# Reading a binding surface on a Rhodococcus DUF6670 protein

The binder in this study covers a stretch of β-strands and neighboring loops on a DUF6670 family protein from Rhodococcus. That surface mixes aromatic and aliphatic side chains with small hydroxyl groups and several arginines. The structures are computed, and every change in binding described here is a prediction rather than a measurement.

Target sequence, possibly one domain of the protein: MRSAPLPPAAKAPLDHFVYQIVDLDADTQILLSRYAIGDRPFMTTATPCTRSGDETRCRDVDFEMVELSDQSEPTPYGIPMQVPRRTRFLVKDTRGRPWLDFEGIMDTPFTYGLSTGLVTGFAWSAIWRGEEISGRRYFEYIDLRSTR

Starting minibinder, 94 residues: DRVEAPVRNEDGPFFFLVPRDDDDDPTVDVDVEVDGDVLTVTIDVDDHEVEVDLPGREILSVSTDVQSNPEGLSLVTVIVRADDRNYIIRVLVY

The two are predicted to dock like this:
Amino acid sequence: MRSAPLPPAAKAPLDHFVYQIVDLDADTQILLSRYAIGDRPFMTTATPCTRSGDETRCRDVDFEMVELSDQSEPTPYGIPMQVPRRTRFLVKDTRGRPWLDFEGIMDTPFTYGLSTGLVTGFAWSAIWRGEEISGRRYFEYIDLRSTR
Amino acid sequence: DRVEAPVRNEDGPFFFLVPRDDDDDPTVDVDVEVDGDVLTVTIDVDDHEVEVDLPGREILSVSTDVQSNPEGLSLVTVIVRADDRNYIIRVLVY
């Protein structure tokens, strides 16, 4: 990834990107992400990654944009966009029961990141396998879908 | 206040886009070679090749997963467990 922003036409055809990687404990990171190209349906994913090598498959993932900013933020793409203030990911096990219920609060201003999107620090909280956990990381976002 | 740009191996998905050849799940083949302190990861997705050089001295494991949705997007996720960190490489097949 280059440090300078690419123009939207030079990026791959991604129109929507939600990205966050967080440490659930000392062994497990999880990548929670969401993608869209054109007017196709969203692909929403959860990818756990463990130091132990335990492979948990997470196929039932829901995303909610709980709160968007009232005002649009300027972007280097020329079109202002609203940015997330609060998000939720819900990852269910194969029986449909919550495995990870994850909430993020974007409490710092979004800025242009090193990659392709806008970035912010965020506070997160979750219930993971019944345990309450929390932390802070960064969050990356872009939404260029033409239907808005 | 300024948000400091993240600087880690988890800073990015190493994220690549390849066009789809057909509507079946992609065929994925992964090779990792170690040369000194550099890992070279080669991912073949159907007829497309992606290559990434990563810091590392030792491979502990490599896992590959493919997720598809009904409208034809597939996401290939390759996790490389190296000596002191993991790398996540994503290839979106569209």

At the outset, the binder's L73 and L75 lie against the target's M43, and its I79 and I88 against C49. Binder residues 81 to 86 gather around the target's R51. Each candidate adds mutations to the baseline, the best design so far. Mutations always refer to the binder.

## 1. What do R8D and R81W do?

The pair is disfavored by the calculation. R81 hydrogen-bonds to the backbone of the target's R51 and rests on G53, whereas tryptophan lies against C49, T50 and R51. Position 8 goes from no stable contact to grazing the target's L114.

The binder shifts and picks up contacts with the target's Q29 and Y19, but its A82, D83 and R85 lose their backbone hydrogen bonds to R51. The new packing probably cannot repay that loss, though either mutation could be responsible.

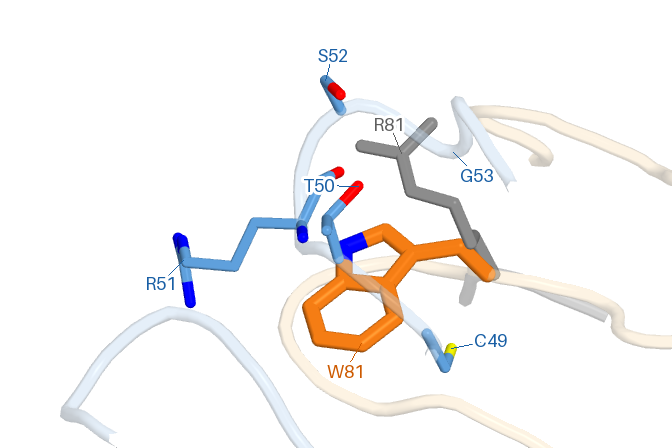
R81W beside target residues C49 to G53, with the old side chain in gray, the new one in orange and the target in blue. Throughout, dashed lines are the polar contacts of just the one model drawn; some don't hold up in repeat predictions, and the text doesn't count them.

## 2. How does the binder take R85D and N86Y?

Predicted affinity is essentially unchanged, and the baseline stays. R85's backbone bond to the target's R51 disappears with the aspartate. Tyrosine keeps N86's packing on C49 but trades its hydrogen bonds to T50 and R51 for one to Q29. As the binder moves, it loses further bonds to R51 and gains contacts at the target's F42 and M43, so gains and losses may cancel.

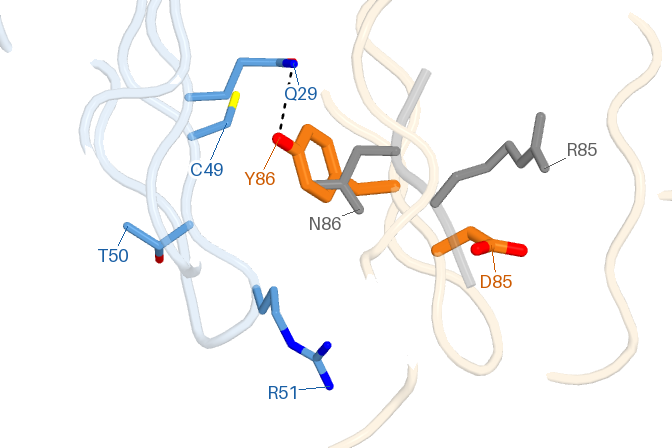
N86Y and R85D with the target's Q29, C49, T50 and R51.

## 3. What comes of V66W and L73D?

This candidate is inferior by the score. V66 has no lasting contact, while L73 nestles among the target's I37, R40 and M43. The mutant cannot be placed reliably, so its contacts are unknown. Aspartate may be a poor substitute on this largely greasy patch, even with an arginine nearby, but the bulky tryptophan could also contribute.

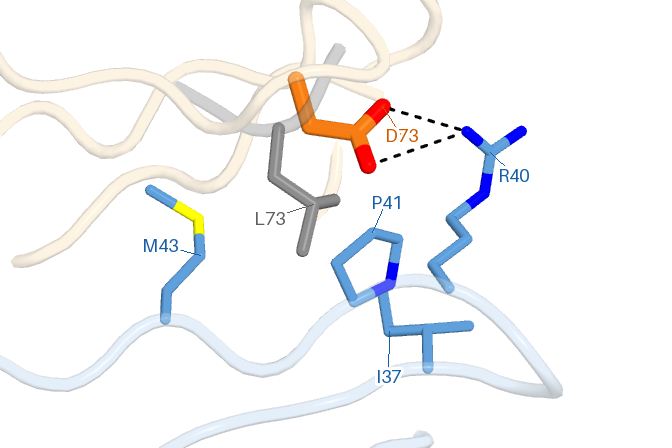
L73D near the target's I37, R40, P41 and M43.

## 4. What happens with D11Y and I88R?

Predicted affinity falls sharply. D11 only brushes the target's Y138, but I88 sits against L31 and C49. No dependable binding arrangement emerges. Putting a long, charged side chain on that nonpolar spot is a plausible cause, although I88R is not tested alone.

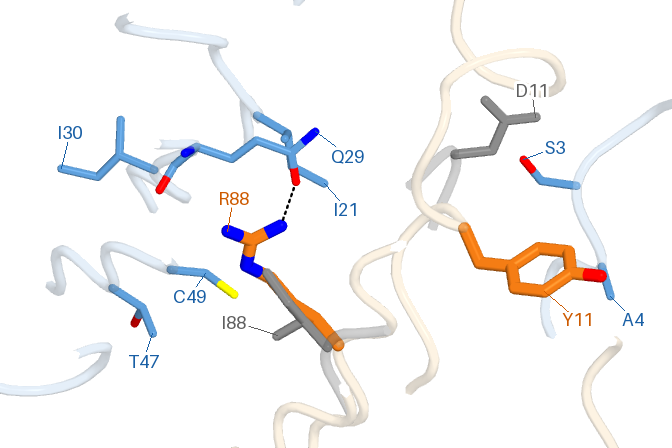
I88R and D11Y, with target residues including I21, Q29, T47 and C49.

## 5. Where do V3H and R81E lead?

The calculation disfavors them. V3 leans on the target's T120, and R81 engages the R51 backbone and G53. The mutant's position is uncertain. Glutamate might seem a natural partner for R51, but it cannot donate a hydrogen bond to a backbone carbonyl as arginine can. The effect of V3H cannot be separated out.

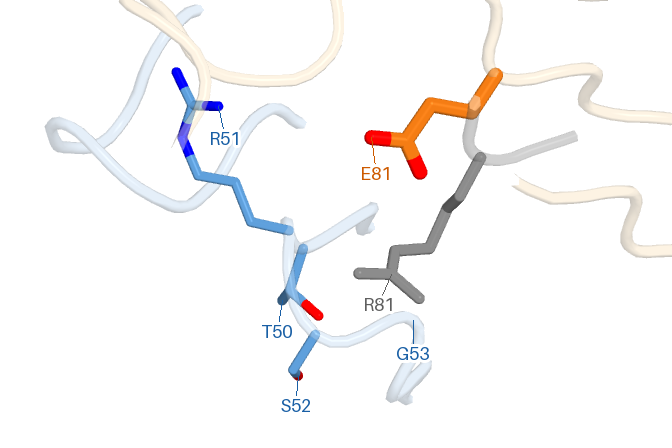
R81E alongside the target's T50, R51, S52 and G53.

## 6. What does N86E do on its own?

Predicted affinity drops. N86 packs against the target's C49 and R51 and hydrogen-bonds to R51 and the T50 backbone. With glutamate, the model finds no convincing placement. An amide both donates and accepts hydrogen bonds, while a carboxylate only accepts, which may matter here. The second candidate shows that asparagine is not the only workable residue.

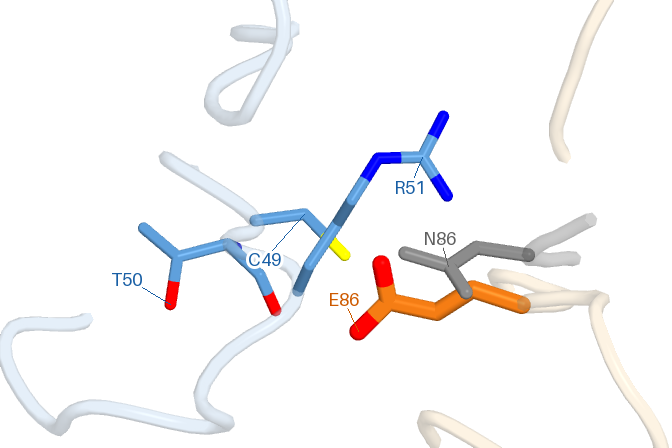
N86E next to the target's C49, T50 and R51.

## 7. And R81Q by itself?

It scores as inferior to the baseline. R81's contacts with the target's R51 and G53 give way to a complex too uncertain to interpret. Glutamine can donate hydrogen bonds, but it is shorter and uncharged. Since tryptophan and glutamate also appear in disfavored candidates, arginine's combination of reach and charge seems to suit this site.

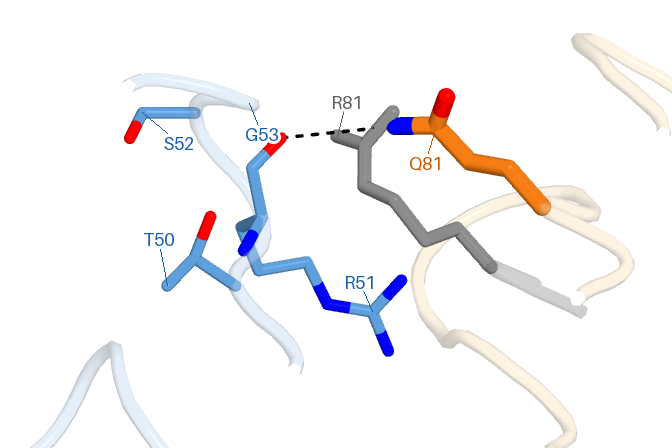
R81Q with target residues T50 to G53.

## 8. How do S68P and E71H fare?

The pair is favored by the calculation and becomes the baseline. S68, in a strand, skims the target's M43, and E71, in a loop, rests on P41. Neither replacement holds a steady contact in this model.

The binder resettles, bringing its F15 onto the target's Y19 and its L17 onto L14, while its N69 leaves M43. Proline restricts the backbone and may encourage this fit, but the benefit belongs to the two mutations together.

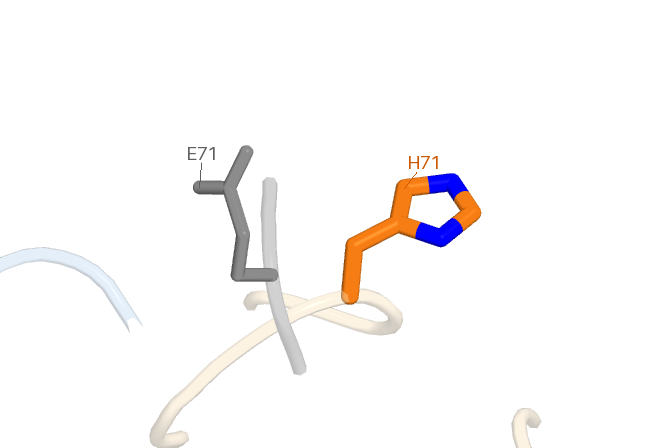
E71H, with the old binder laid onto the new pose and no target residue close enough to draw.

## 9. What follows from R8Y and N86R?

They are strongly disfavored by the calculation. In this baseline, R8 packs against the target's Y138, and N86 retains its contacts with C49, T50 and R51. The mutant has no trustworthy pose. An arginine beside R51 could be repelled, but the loss of R8's packing is another possible explanation.

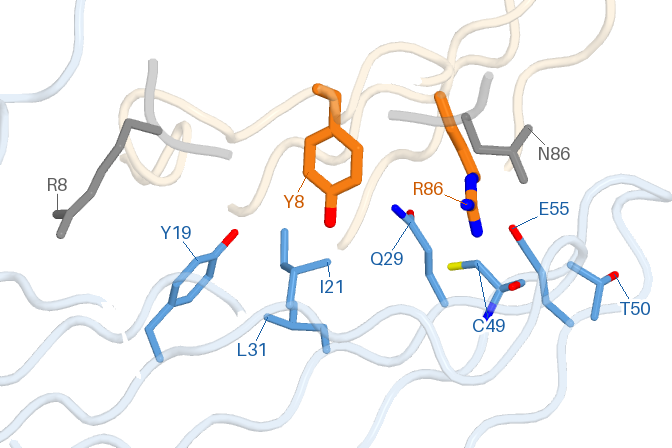
N86R and R8Y, with target residues including Y19, Q29, C49 and T50.

## 10. What difference does Q67E make?

Predicted affinity rises, and the mutation is carried forward. Q67 makes only glancing contact with the target's T45, and glutamate has no consistent partner, although the binder moves. The contacts do not explain this gain. A negative charge might suit the target's arginine-bearing surface, but no new salt bridge appears.

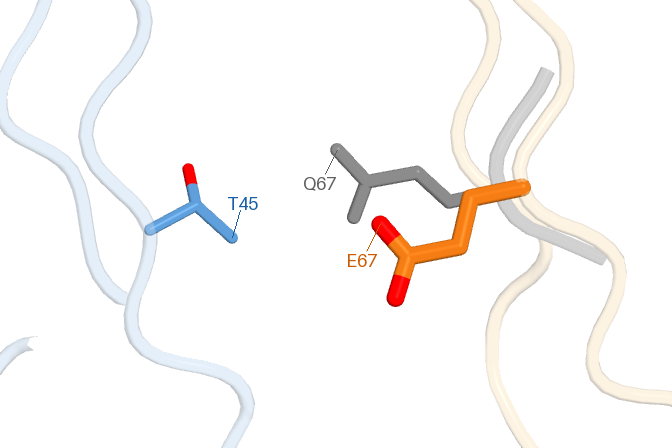
Q67E near the target's T45.

## 11. What is the effect of P6H with V38T?

The result is far inferior by the score. P6 lightly touches the target's L114 and V119, V38 has no regular target contact, and the mutant cannot be positioned with confidence. So little direct contact is at stake that a change within the binder seems plausible, such as a looser loop without proline or a strand unsettled by polar threonine.

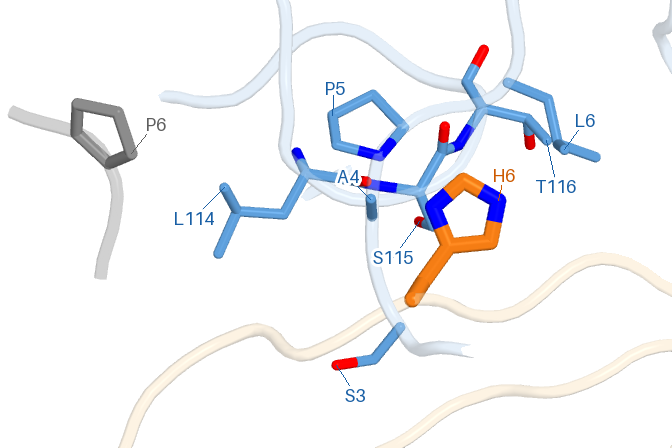
P6H, laid onto the earlier design's pose, with target residues including L114, S115 and T116.

## 12. How does F16P play out?

Predicted affinity falls steeply. F16 makes no steady contact itself, but it lies in a strand between the binder's F15 and L17, which both do. The proline variant yields no reliable complex. Proline lacks the backbone NH used in strand pairing, so it probably distorts the support for those neighbors.

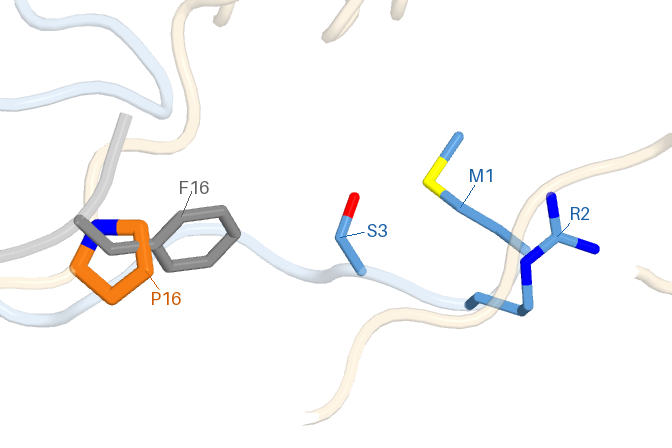
F16P with the target's M1, R2 and S3.

## 13. What about P6H with N9D?

The calculation strongly disfavors this combination. N9 has no persistent partner, P6 only grazes the target's L114 and V119, and the mutant's placement is unresolved. Both candidates containing P6H fare badly, which suggests that proline helps shape this loop, though each includes a second mutation.

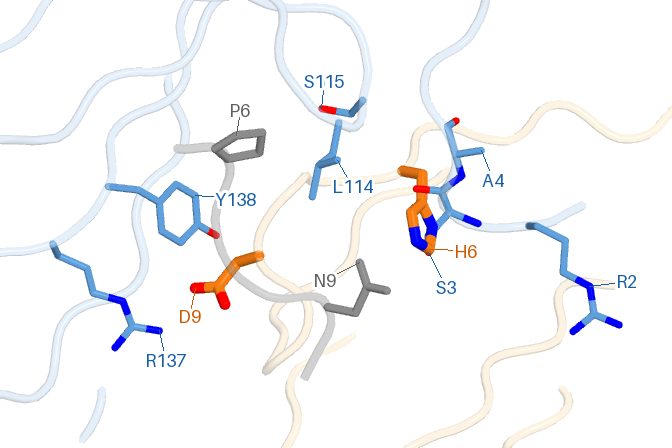
P6H and N9D, laid onto the earlier design's pose, with target residues including L114, S115, R137 and Y138.

## 14. What do A5K and R90Q bring?

This candidate is superior by the score and takes over as the baseline. R90 packs on the target's L31 and hydrogen-bonds to S33, Y35 and T47. Glutamine keeps all of these except the S33 bond. Lysine just reaches L114, where alanine had no stable contact.

Elsewhere, the binder's D11 forms a salt bridge with R137, its P13 packs on E140, and its F14 makes a backbone hydrogen bond to Y19 as F15 leaves that residue. A neutral amide may serve the target's hydroxyls without the cost of burying a charge, but neither mutation is isolated.

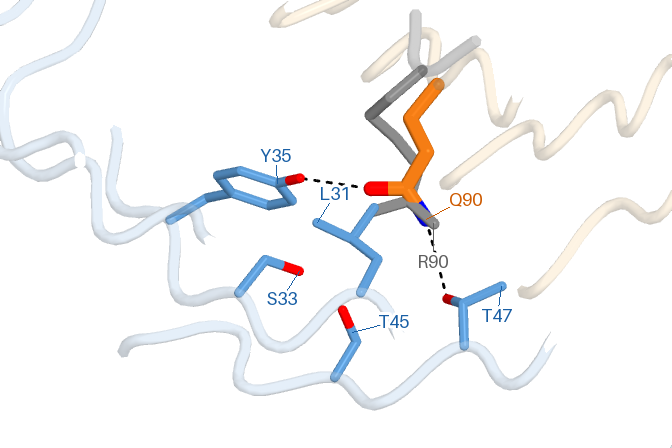
R90Q among the target's L31, S33, Y35, T45 and T47.

## 15. How do I79D and D84S compare with the baseline?

Predicted affinity is much lower. Aspartate still touches the target's C49, as I79 does, and position 84 still brushes R51. The binder shifts, with its R81 leaving G53 and its P13 reaching Y138. Similar contacts can hide different chemistry: a carboxylate pressed against cysteine probably gives up water without finding a good partner. D84S may share the responsibility.

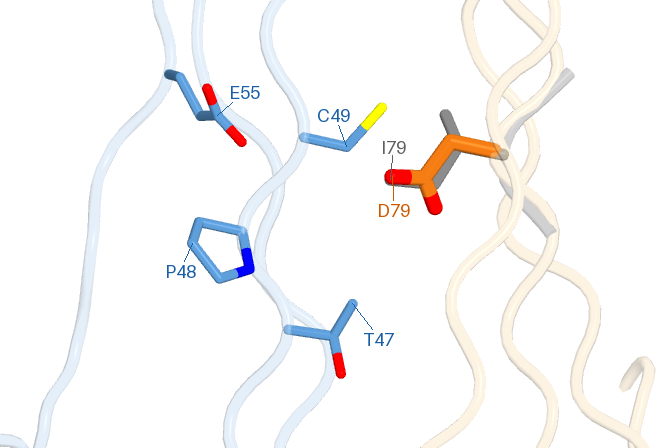
I79D beside the target's T47, P48, C49 and E55.

## 16. What changes with K5D and N86R?

The calculation finds little difference, so neither mutation is kept. Position 5 loses its light touch on the target's L114. Arginine replaces N86's hydrogen bonds to T50 and R51 with bonds to the D27 and C49 backbones. It packs against Q29, C49, T50 and R51, but sits close to R51's like charge.

In the shifted complex, the binder's D65 and E67 engage the target's R59, while D11, F14 and R81 lose their contacts with R137, Y19 and G53, respectively. N86R can evidently be accommodated in this setting, so the ninth candidate's result is no general rule against it.

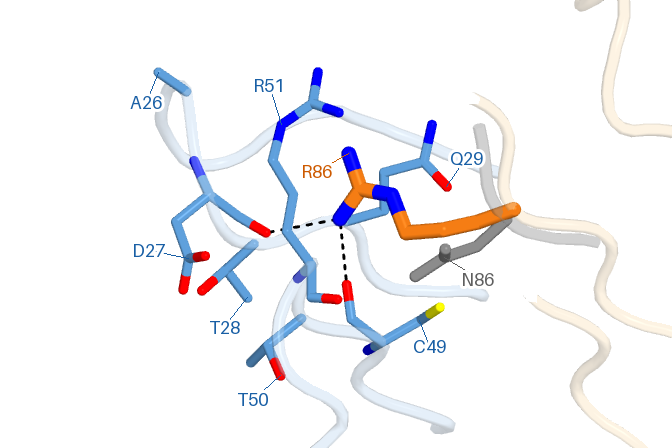
N86R with target residues including D27, Q29, C49, T50 and R51.

## What the target asks of a binder

The best design is candidate 14, which carries A5K, Q67E, S68P, E71H and R90Q. It is far superior to the start by the score, and its interface is predicted with confidence.

Final sequence: DRVEKPVRNEDGPFFFLVPRDDDDDPTVDVDVEVDGDVLTVTIDVDDHEVEVDLPGREILSVSTDVEPNPHGLSLVTVIVRADDRNYIIQVLVY

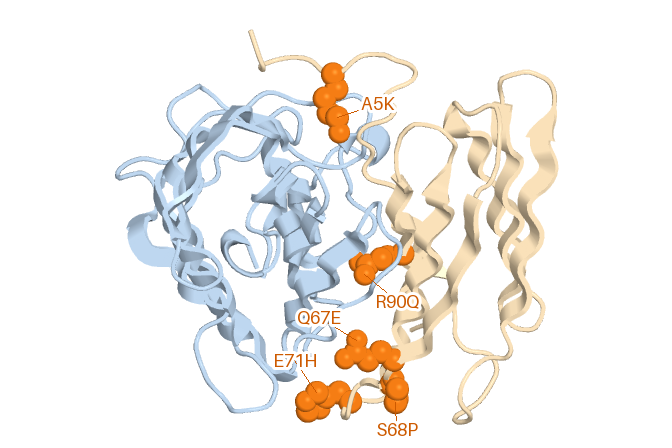
The final complex, with the target in pale blue, the binder in pale orange and side chains that differ from the start as orange spheres.

The predictions favor nonpolar side chains along the binder's strands: I79 and I88 on the target's C49, L75 on Y35, M43 and T45, and F15 and L17 around L14. L73, by the target's R40, belongs with them. Candidates that put a charge at 73, 79 or 88 all lose ground, though each has a second mutation.

Polar groups complete the modelled interface. The binder's 82–85 backbone holds the target's R51, acidic D11 and D65 pair with R137 and R57, and Q90 meets the hydroxyls of Y35 and T47. Arginine is preferred at 81 and glutamate over glutamine at 67. At 86, nothing tried improves on asparagine, and glutamate is disfavored.

Backbone shape appears to matter too. The calculations favor keeping P6 and the P68/H71 pair, and avoiding proline at 16, within the strand that presents F15 and L17 to the target.